A tyrosine sits on a helix of this target, a SUF system NifU family Fe-S cluster assembly protein from a Chloroflexota bacterium, among aliphatic and acidic neighbours. The binder is a nanobody, numbered sequentially along its chain, and every substitution is made in it. Each outcome rests on a computational prediction of the interface, so structures and outcomes alike are computed, not measured.

Target sequence: MRSGIGHLDEVDRYIVEDHCRNPRNIDPISDYNAEANIDNPFCGDEVTVQLRMEDDRVSAICVHGSGCAITQASASMMGELVEGKRHSEVANSATIMRRMLTEGQEPDADDADAIGDAISLRDVSRFPIRIKCALLAWATLEDAIESLGG

Starting nanobody: QVQLVESGGGSVQAGGSLRLSCAASGSTSSLLRFGWFRQAPGKEREGVAALLREIGFTYYANSVKGRFTVSLDNAKNTVYLQMNSLKPEDTALYYCAASNYVSRRLLAASVYAYWGQGTQVTVSA

Computed backbone of the complex, before any changes:
């Protein structure tokens, strides 16, 4: 299986590899109230999100990503970032991620802080086929949160 | 459990040098990242330097690049901060920090799990 990260700089690659080896937020949560799953049929990547939204905050989240290294790392980075955050903070982070990856917009210091370790994925914007991998976890999160609005 | 103890602080005239040490003890083999932070009176704590143990990568705040060097002696479990060409603006309480996980936010205090008590550096004009 190709890792898909050989083109990242050394530090970004190291961080991505650590998230793959040591995924965050993978322990089952017993009382989730939202969930979603999205798979990418073209590359076989898949993300599953289960979360508990309480008082407009993500009080717990369980995320599983499989497929390429970028998908796995993005899922882990997203889960770690959004745990404990208000919905508005999560939406802001998602907007920053989408702009960084689809528009190639380099985040400033505040925006970089708002996406945490996911800044390591900034150079993925140069590789259109991998942008979907980096955004899959965020799309799955959006689906899970929207399920509560219905 | 990890304990961090800083030493090497003191007073020095501008243009001088100091070397800070941070001795790590306890379950140190799991530590993957080390950082130095400082807090001047009336200012927020700021990251100064960071080191990723496994790949030897070092990173510095713009205010100290070229003057400060962070290094690690694995045999002694000791992190050093060599501070050259010191300025009065470098006066601060300096903290050593460490974490058993990596993060791309190298100078953000929130991603460090273990902290020392600090050592004072005073640079006179």
């Amino acid at each position: 299986m190709r890792s898909g990260i050989g083109h990242l700089d050394e530090v970004d690659r190291y961080i991505v590899e650590d998230h793959c080896r040591n995924p965050r937020n993978i322990d089952p949560i017993s009382d989730y109230n939202a969930e979603a799953n999205i798979d990418n049929p073209f590359c076989g990547d898949e993300v599953t999100v289960q979360l508990r939204m309480e008082d407009d905050r993500v009080s717990a989240i369980c995320v599983h990503g499989s497929g390429c290294a970028i998908t796995q790392a993005s899922a882990s980075m997203m889960g770690e970032l959004v745990e404990g955050k208000r919905h508005s903070e999560v939406a802001n982070s998602a907007t920053i991620m989408r702009r960084m990856l689809t528009e190639g917009q380099e985040p400033d210091a505040d925006d970089a802080d708002a996406i945490g370790d996911a800044i390591s994925l900034r150079d993925v914007s140069r590789f259109p086929i991998r942008i979907k991998c980096a955004l899959l976890a965020w799309a799955t999160l959006e689906d899970a949160i929207e399920s509560l609005g219905g | 459990q990890v304990q961090l103890v800083e030493s090497g602080g003191g007073s020095v005239q501008a243009g001088g040098s100091l070397r800070l040490s941070c001795a790590a003890s306890g379950s140190t083999s799991s530590l993957l990242r080390f950082g130095w932070f400082r807090q001047a009176p009336g200012k927020e704590r700021e990251g100064v330097a960071a080191l990723l143990r496994e790949i030897g990568f070092t990173y510095y705040a713009n205010s100290v690049k070229g003057r400060f060097t962070v290094s690690l002696d694995n045999a002694k479990n000791t992190v050093y901060l060599q501070m050259n060409s010191l300025k009065p603006e470098d006066t601060a309480l300096y903290y050593c920090a460490a974490s058993n996980y990596v993060s791309r936010r190298l100078l953000a205090a929130s991603v460090y799990a273990y902290w020392g008590q600090g050592t004072q550096v005073t640079v006179s004009a």

## Step 1: positions 102 and 103

With Val102Thr and Ser103Asp in CDR3, the design scores below the starting nanobody. The substitutions make the loop more polar and add a negative charge. Neither design can be placed reliably on the target, so contacts cannot explain the difference. The starting sequence stays.

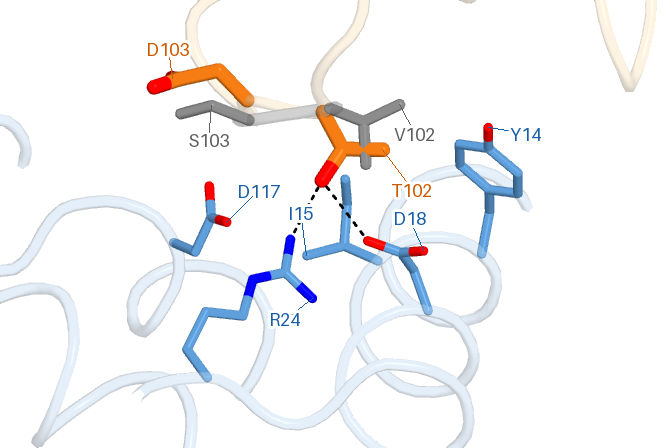
Val102Thr and Ser103Asp near target Tyr14, Asp18, Arg24 and Asp117, with old side chains gray, new ones orange and target residues blue. These views use one predicted model apiece and draw its polar contacts as dashes; a bond that most other predictions lack is treated as absent in the text.

## Step 2: positions 101 and 105

Tyr101Arg and Arg105Gln are made in CDR3, and the modelled interface improves. A defined pose emerges. Arg101 forms a salt bridge with the target's Glu80, despite lying near the like charge of target Arg24, while Gln105 rests against target Gly116. Moving the positive charge along the loop may help anchor it, though neither substitution is tested alone. Both are carried forward.

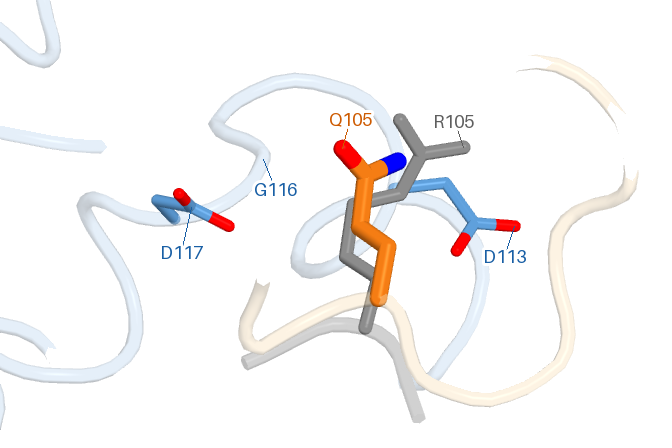
Arg105Gln beside target Asp113, Gly116 and Asp117.

## Step 3: positions 57 and 104

Phe57Leu in CDR2 and Arg104Tyr in CDR3 send computed binding sharply down. Before, Phe57 lies against the target's Val11. Arg104 runs along target Val11, Ile15, Asp117 and Ile119, pairs with Asp12 and hydrogen-bonds through its backbone to Asp117. Afterwards the pose is uncertain. A smaller side chain at 57 or a rigid ring at 104 could be responsible, and both are dropped.

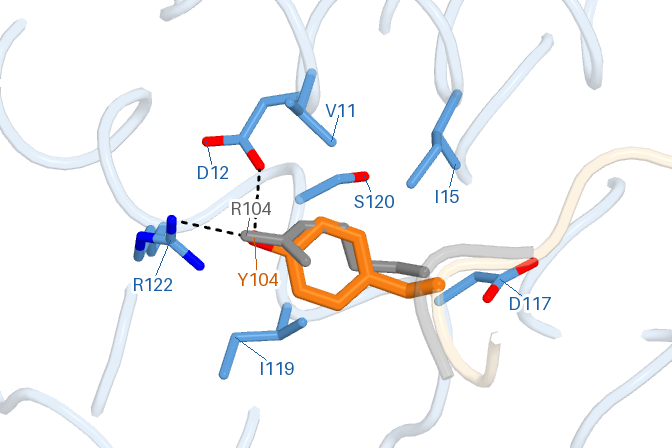
Arg104Tyr among target Val11, Asp12, Ile15, Asp117, Ile119 and Arg122.

## Step 4: positions 101 and 104

After Arg101Leu and Arg104Ile in CDR3, predicted affinity is essentially unchanged. Leu101 makes no lasting contact. Ile104 keeps the nonpolar contacts with target Val11, Ile15 and Ile119 and the backbone bond to Asp117. The salt bridges to target Glu80 and Asp12 vanish, but so do the close approaches to target Arg24 and Arg122, so lost attraction and relieved repulsion may cancel. The step 2 design stays.

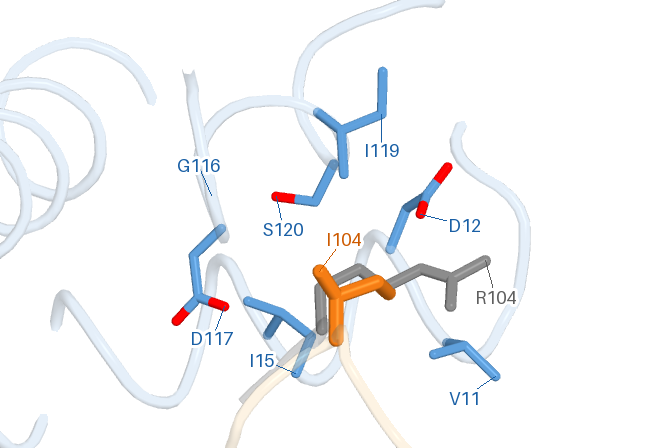
Arg104Ile near target Val11, Asp12, Ile15, Asp117 and Ile119.

## Step 5: positions 33 and 102

The variant with Arg33Met in CDR1 and Val102Ala in CDR3 far outperforms the best design so far in silico. Val102 touches the target's Tyr14, Ile15 and Asp18, with a backbone hydrogen bond to Arg24. Ala102 gives up Ile15 but adds a backbone bond to Asp18, suggesting that a smaller side chain lets the loop settle closer. Neither residue at 33 has a persistent target contact, though an indirect contribution is possible. Both substitutions are kept.

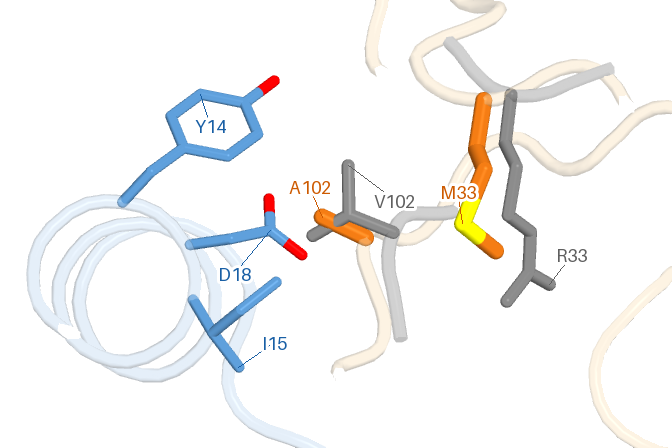
Val102Ala and Arg33Met, shown with target Tyr14, Ile15 and Asp18.

## Step 6: positions 32 and 55

When Leu32Phe in CDR1 is paired with Ile55Met in CDR2, the modelled interface deteriorates badly. Like the leucine, Phe32 only grazes target Tyr14, Asp18 and Asn22, and Met55 covers target Glu10, Val11 and Tyr14 as the isoleucine does. However, the binder's Ala102 loses its backbone bond to Asp18. A bulkier or longer side chain may nudge CDR3 out of position. Neither is adopted.

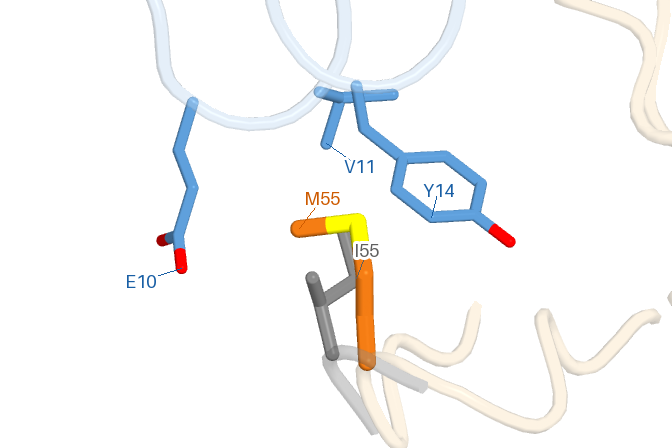
Ile55Met against target Glu10, Val11 and Tyr14.

## Step 7: positions 105 and 106

Gln105Arg and Leu106Phe in CDR3 leave computed binding about level. Gln105 sits against the target's Gly116, whereas the arginine merely skims Gly116 and Asp117 and forms no salt bridge. Phe106 brushes target Val11, where the leucine has no regular partner. Elsewhere, the binder's Glu54 loses its hydrogen bond to target Tyr14. These shifts seem to add up to little, and the step 5 design stands.

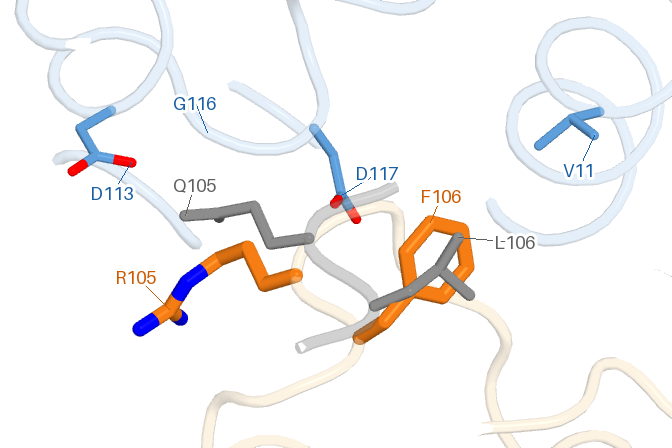
Gln105Arg and Leu106Phe near target Val11, Asp113, Gly116 and Asp117.

## Step 8: positions 55 and 104

Ile55Tyr in CDR2 and Arg104Lys in CDR3 make predicted affinity fall steeply. Lys104 preserves the salt bridge to target Asp12 but no longer reaches Val11. Tyr55 meets the same target residues as the isoleucine, yet the neighbouring binder residue Glu54 loses its bond to target Tyr14. That loss is tolerated in step 7, so poorer fit at 55 or 104 is a likelier cause. The pair is discarded.

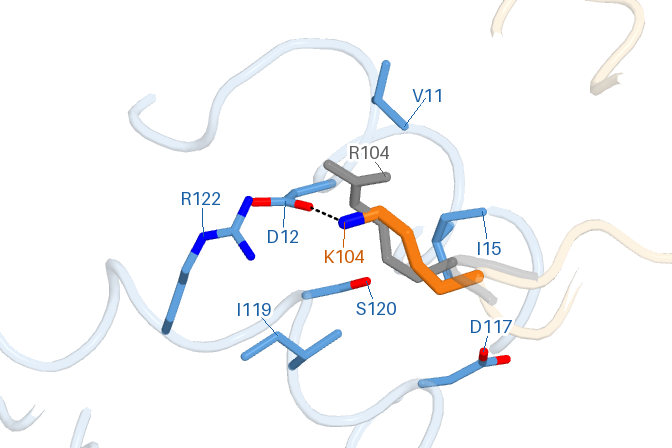
Arg104Lys among target Val11, Asp12, Ile15, Ile119 and Arg122.

## Step 9: positions 52 and 101

Carrying Leu52Glu in CDR2 and Arg101Gly in CDR3, the nanobody scores far below the best design so far. Leu52 had been lying against the target's Tyr14 and Arg101 pairing with its Glu80, but the variant has no dependable pose. Since step 4 tolerates losing that salt bridge, suspicion falls on placing a carboxylate against an aromatic ring near acidic residues, or on glycine loosening the loop. Both are rejected.

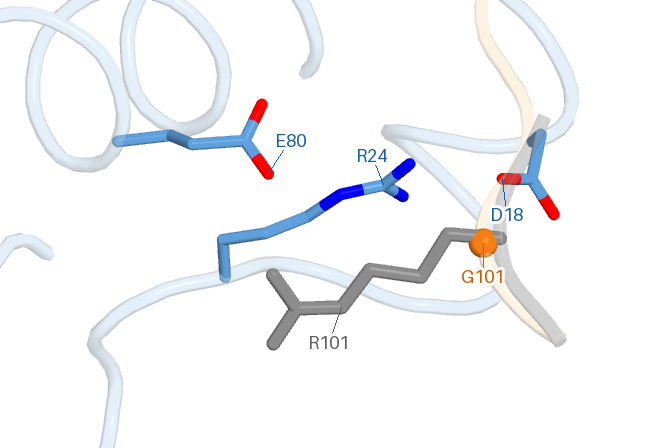
Arg101Gly, laid onto the earlier design's pose, near target Asp18, Arg24 and Glu80.

## Step 10: positions 32 and 104

With Leu32Lys in CDR1 and Arg104Ile in CDR3, predicted affinity rises. Lys32 turns a glancing contact into a salt bridge with the target's Asp18. Ile104 gives up the pairing with target Asp12 and escapes the like charge of Arg122, while keeping its nonpolar contacts and its backbone bond to Asp117. Arg104Ile is part of a neutral pair in step 4, which hints that the lysine matters here without proving it. Both go forward.

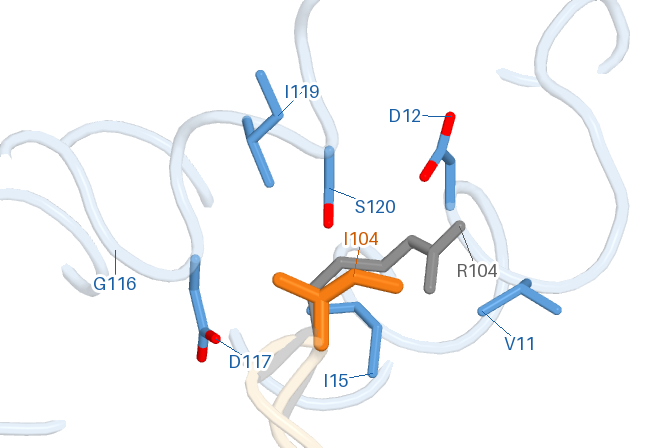
Arg104Ile beside target Val11, Asp12, Ile15, Asp117 and Ile119.

## Step 11: positions 106 and 108

Leu106Phe and Ala108Lys go into CDR3, and computed binding goes up. Neither old residue holds a steady contact. Now Lys108 forms a salt bridge with the target's Asp113, and Phe106 lightly touches its Val11. The loop also appears to shift: Ile104 trades target Ile15 for Ser120, and Gln105 gains a hydrogen bond to target Asp117. The new charge pair is a plausible cause, although it is not isolated. This becomes the best design so far.

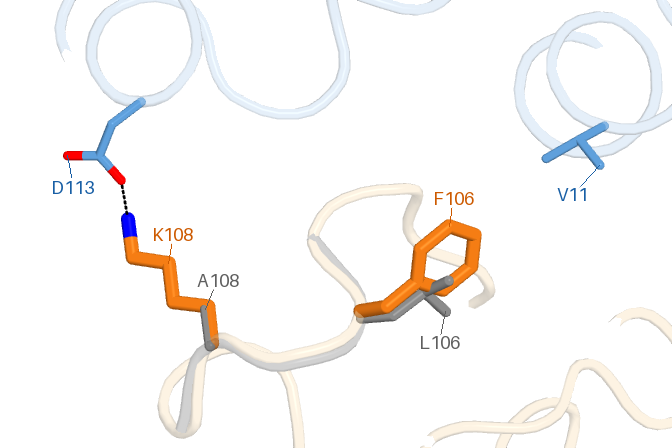
Ala108Lys and Leu106Phe with target Asp113 and Val11.

## Step 12: positions 103 and 104

The CDR3 pair Ser103Asn and Ile104Val underperforms in silico by a wide margin. Ser103 hydrogen-bonds to the target's Asp117, and Asn103 extends this to target Arg24 and Glu80. But the shorter Val104 loses target Ser120, and the binder's Gln105 loses its bond to Asp117. Extra hydrogen bonds apparently cannot make up for a less snug loop. Neither substitution is kept.

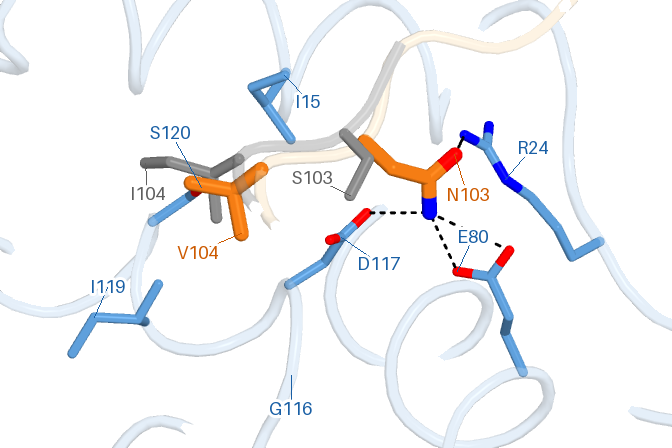
Ile104Val and Ser103Asn near target Arg24, Glu80, Asp117, Ile119 and Ser120.

## Step 13: positions 103 and 104

With Ser103Arg and Ile104Tyr, the modelled interface deteriorates greatly. Arg103 makes salt bridges with target Glu80 and Asp117, though close to Arg24, and Tyr104 hydrogen-bonds to target Arg122. The binder's Phe57 and Phe106 also gain contact with target His7 and Val11, respectively. However, Ala102 loses its backbone bond to Arg24, and Gln105 loses its hold on target Gly116 and Asp117. The large side chains probably displace the loop, and both are set aside.

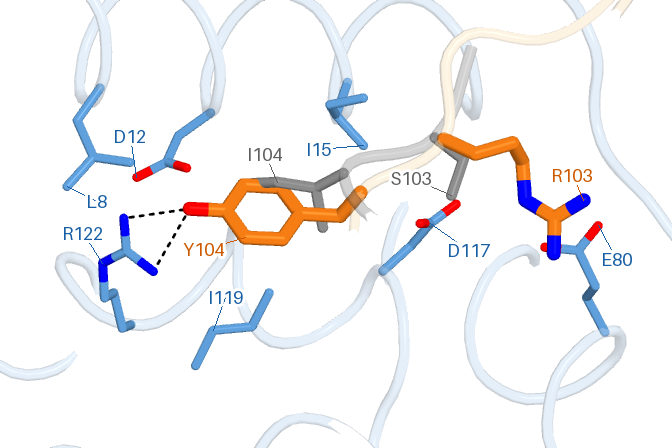
Ile104Tyr and Ser103Arg among target Ile15, Glu80, Asp117, Ile119 and Arg122.

## Step 14: positions 101 and 106

Predicted affinity falls with Arg101Tyr and Phe106Ser in CDR3. Tyr101 lies against the target's Asn22 and Arg24 but has no salt bridge to Glu80, and Ser106 loses the faint touch on target Val11. The binder's Ile55, Ile104 and Gln105 also lose their contact with target Glu10, contact with Ser120 and hydrogen bond to Asp117, respectively. This suggests a general loosening that either substitution could cause. The step 11 design stays.

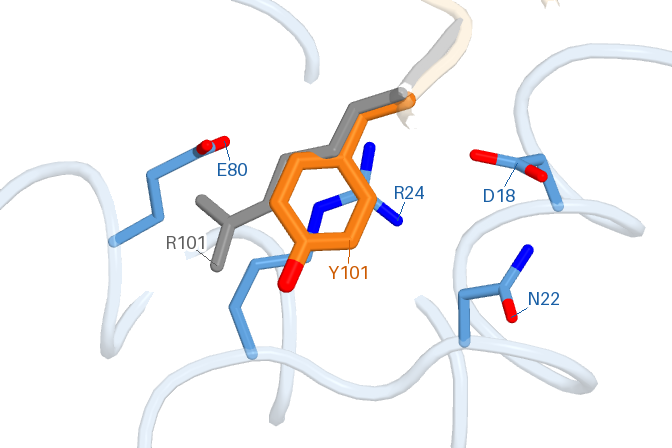
Arg101Tyr near target Asp18, Asn22, Arg24 and Glu80.

## Step 15: positions 52 and 104

Leu52Ile in CDR2 and Ile104Thr in CDR3 score below the best design so far. Ile52 still meets the target's Tyr14. Thr104 touches target Ile15 and Ile119 and adds a hydrogen bond to Asp117, but loses Ser120, while the binder's Gln105 loses its own bond to Asp117. A small polar side chain may fill this largely nonpolar spot less well, though altered branching at 52 could contribute. Neither is retained.

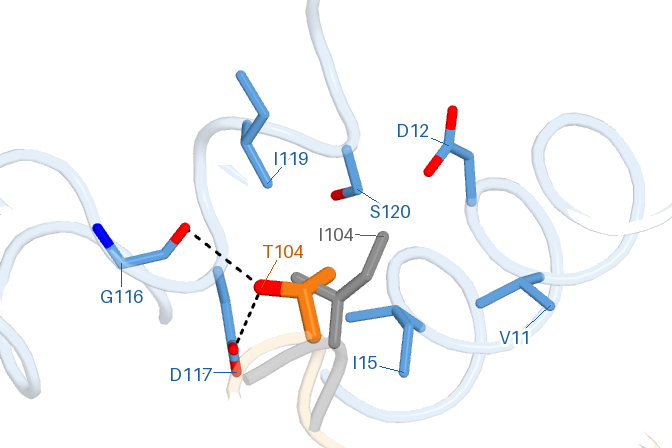
Ile104Thr near target Val11, Ile15, Asp117, Ile119 and Ser120.

## What the target wants

The best design overall comes from step 11. It scores far above the start and has a confidently predicted interface, carrying Leu32Lys, Arg33Met, Tyr101Arg, Val102Ala, Arg104Ile, Arg105Gln, Leu106Phe and Ala108Lys.

Final nanobody: QVQLVESGGGSVQAGGSLRLSCAASGSTSSLKMFGWFRQAPGKEREGVAALLREIGFTYYANSVKGRFTVSLDNAKNTVYLQMNSLKPEDTALYYCAASNRASIQFLKASVYAYWGQGTQVTVSA

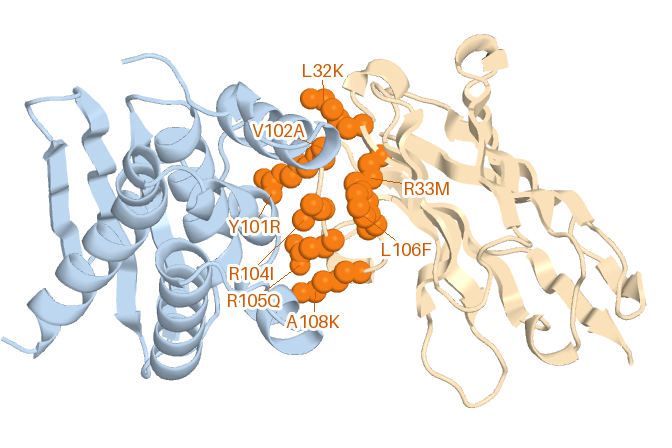
The final complex, with the target pale blue, the binder pale orange and side chains that differ from the start as orange spheres.

The predictions favor nonpolar cover for the target's Val11 and Tyr14, supplied by Leu52, Ile55 and Phe57 in CDR2, with Glu54 hydrogen-bonding to the tyrosine. In CDR3 they favor a small residue at 102, whose backbone bonds to target Asp18 and Arg24. Ser103, the Ile104 backbone and Gln105 converge on target Asp117, while the isoleucine side chain fits against Ile119 and Ser120. Around this core, they favor positive charges facing target acids: Lys32 at Asp18, Lys108 at Asp113 and, less decisively, Arg101 at Glu80.

Because substitutions come in pairs, the warnings are tentative. The predictions disfavor designs with larger residues at 103, methionine or tyrosine at 55, glutamate at 52, glycine at 101, or tyrosine, lysine, valine or threonine at 104. Above all, they disfavor new polar contacts that come at the expense of the close fit of CDR3.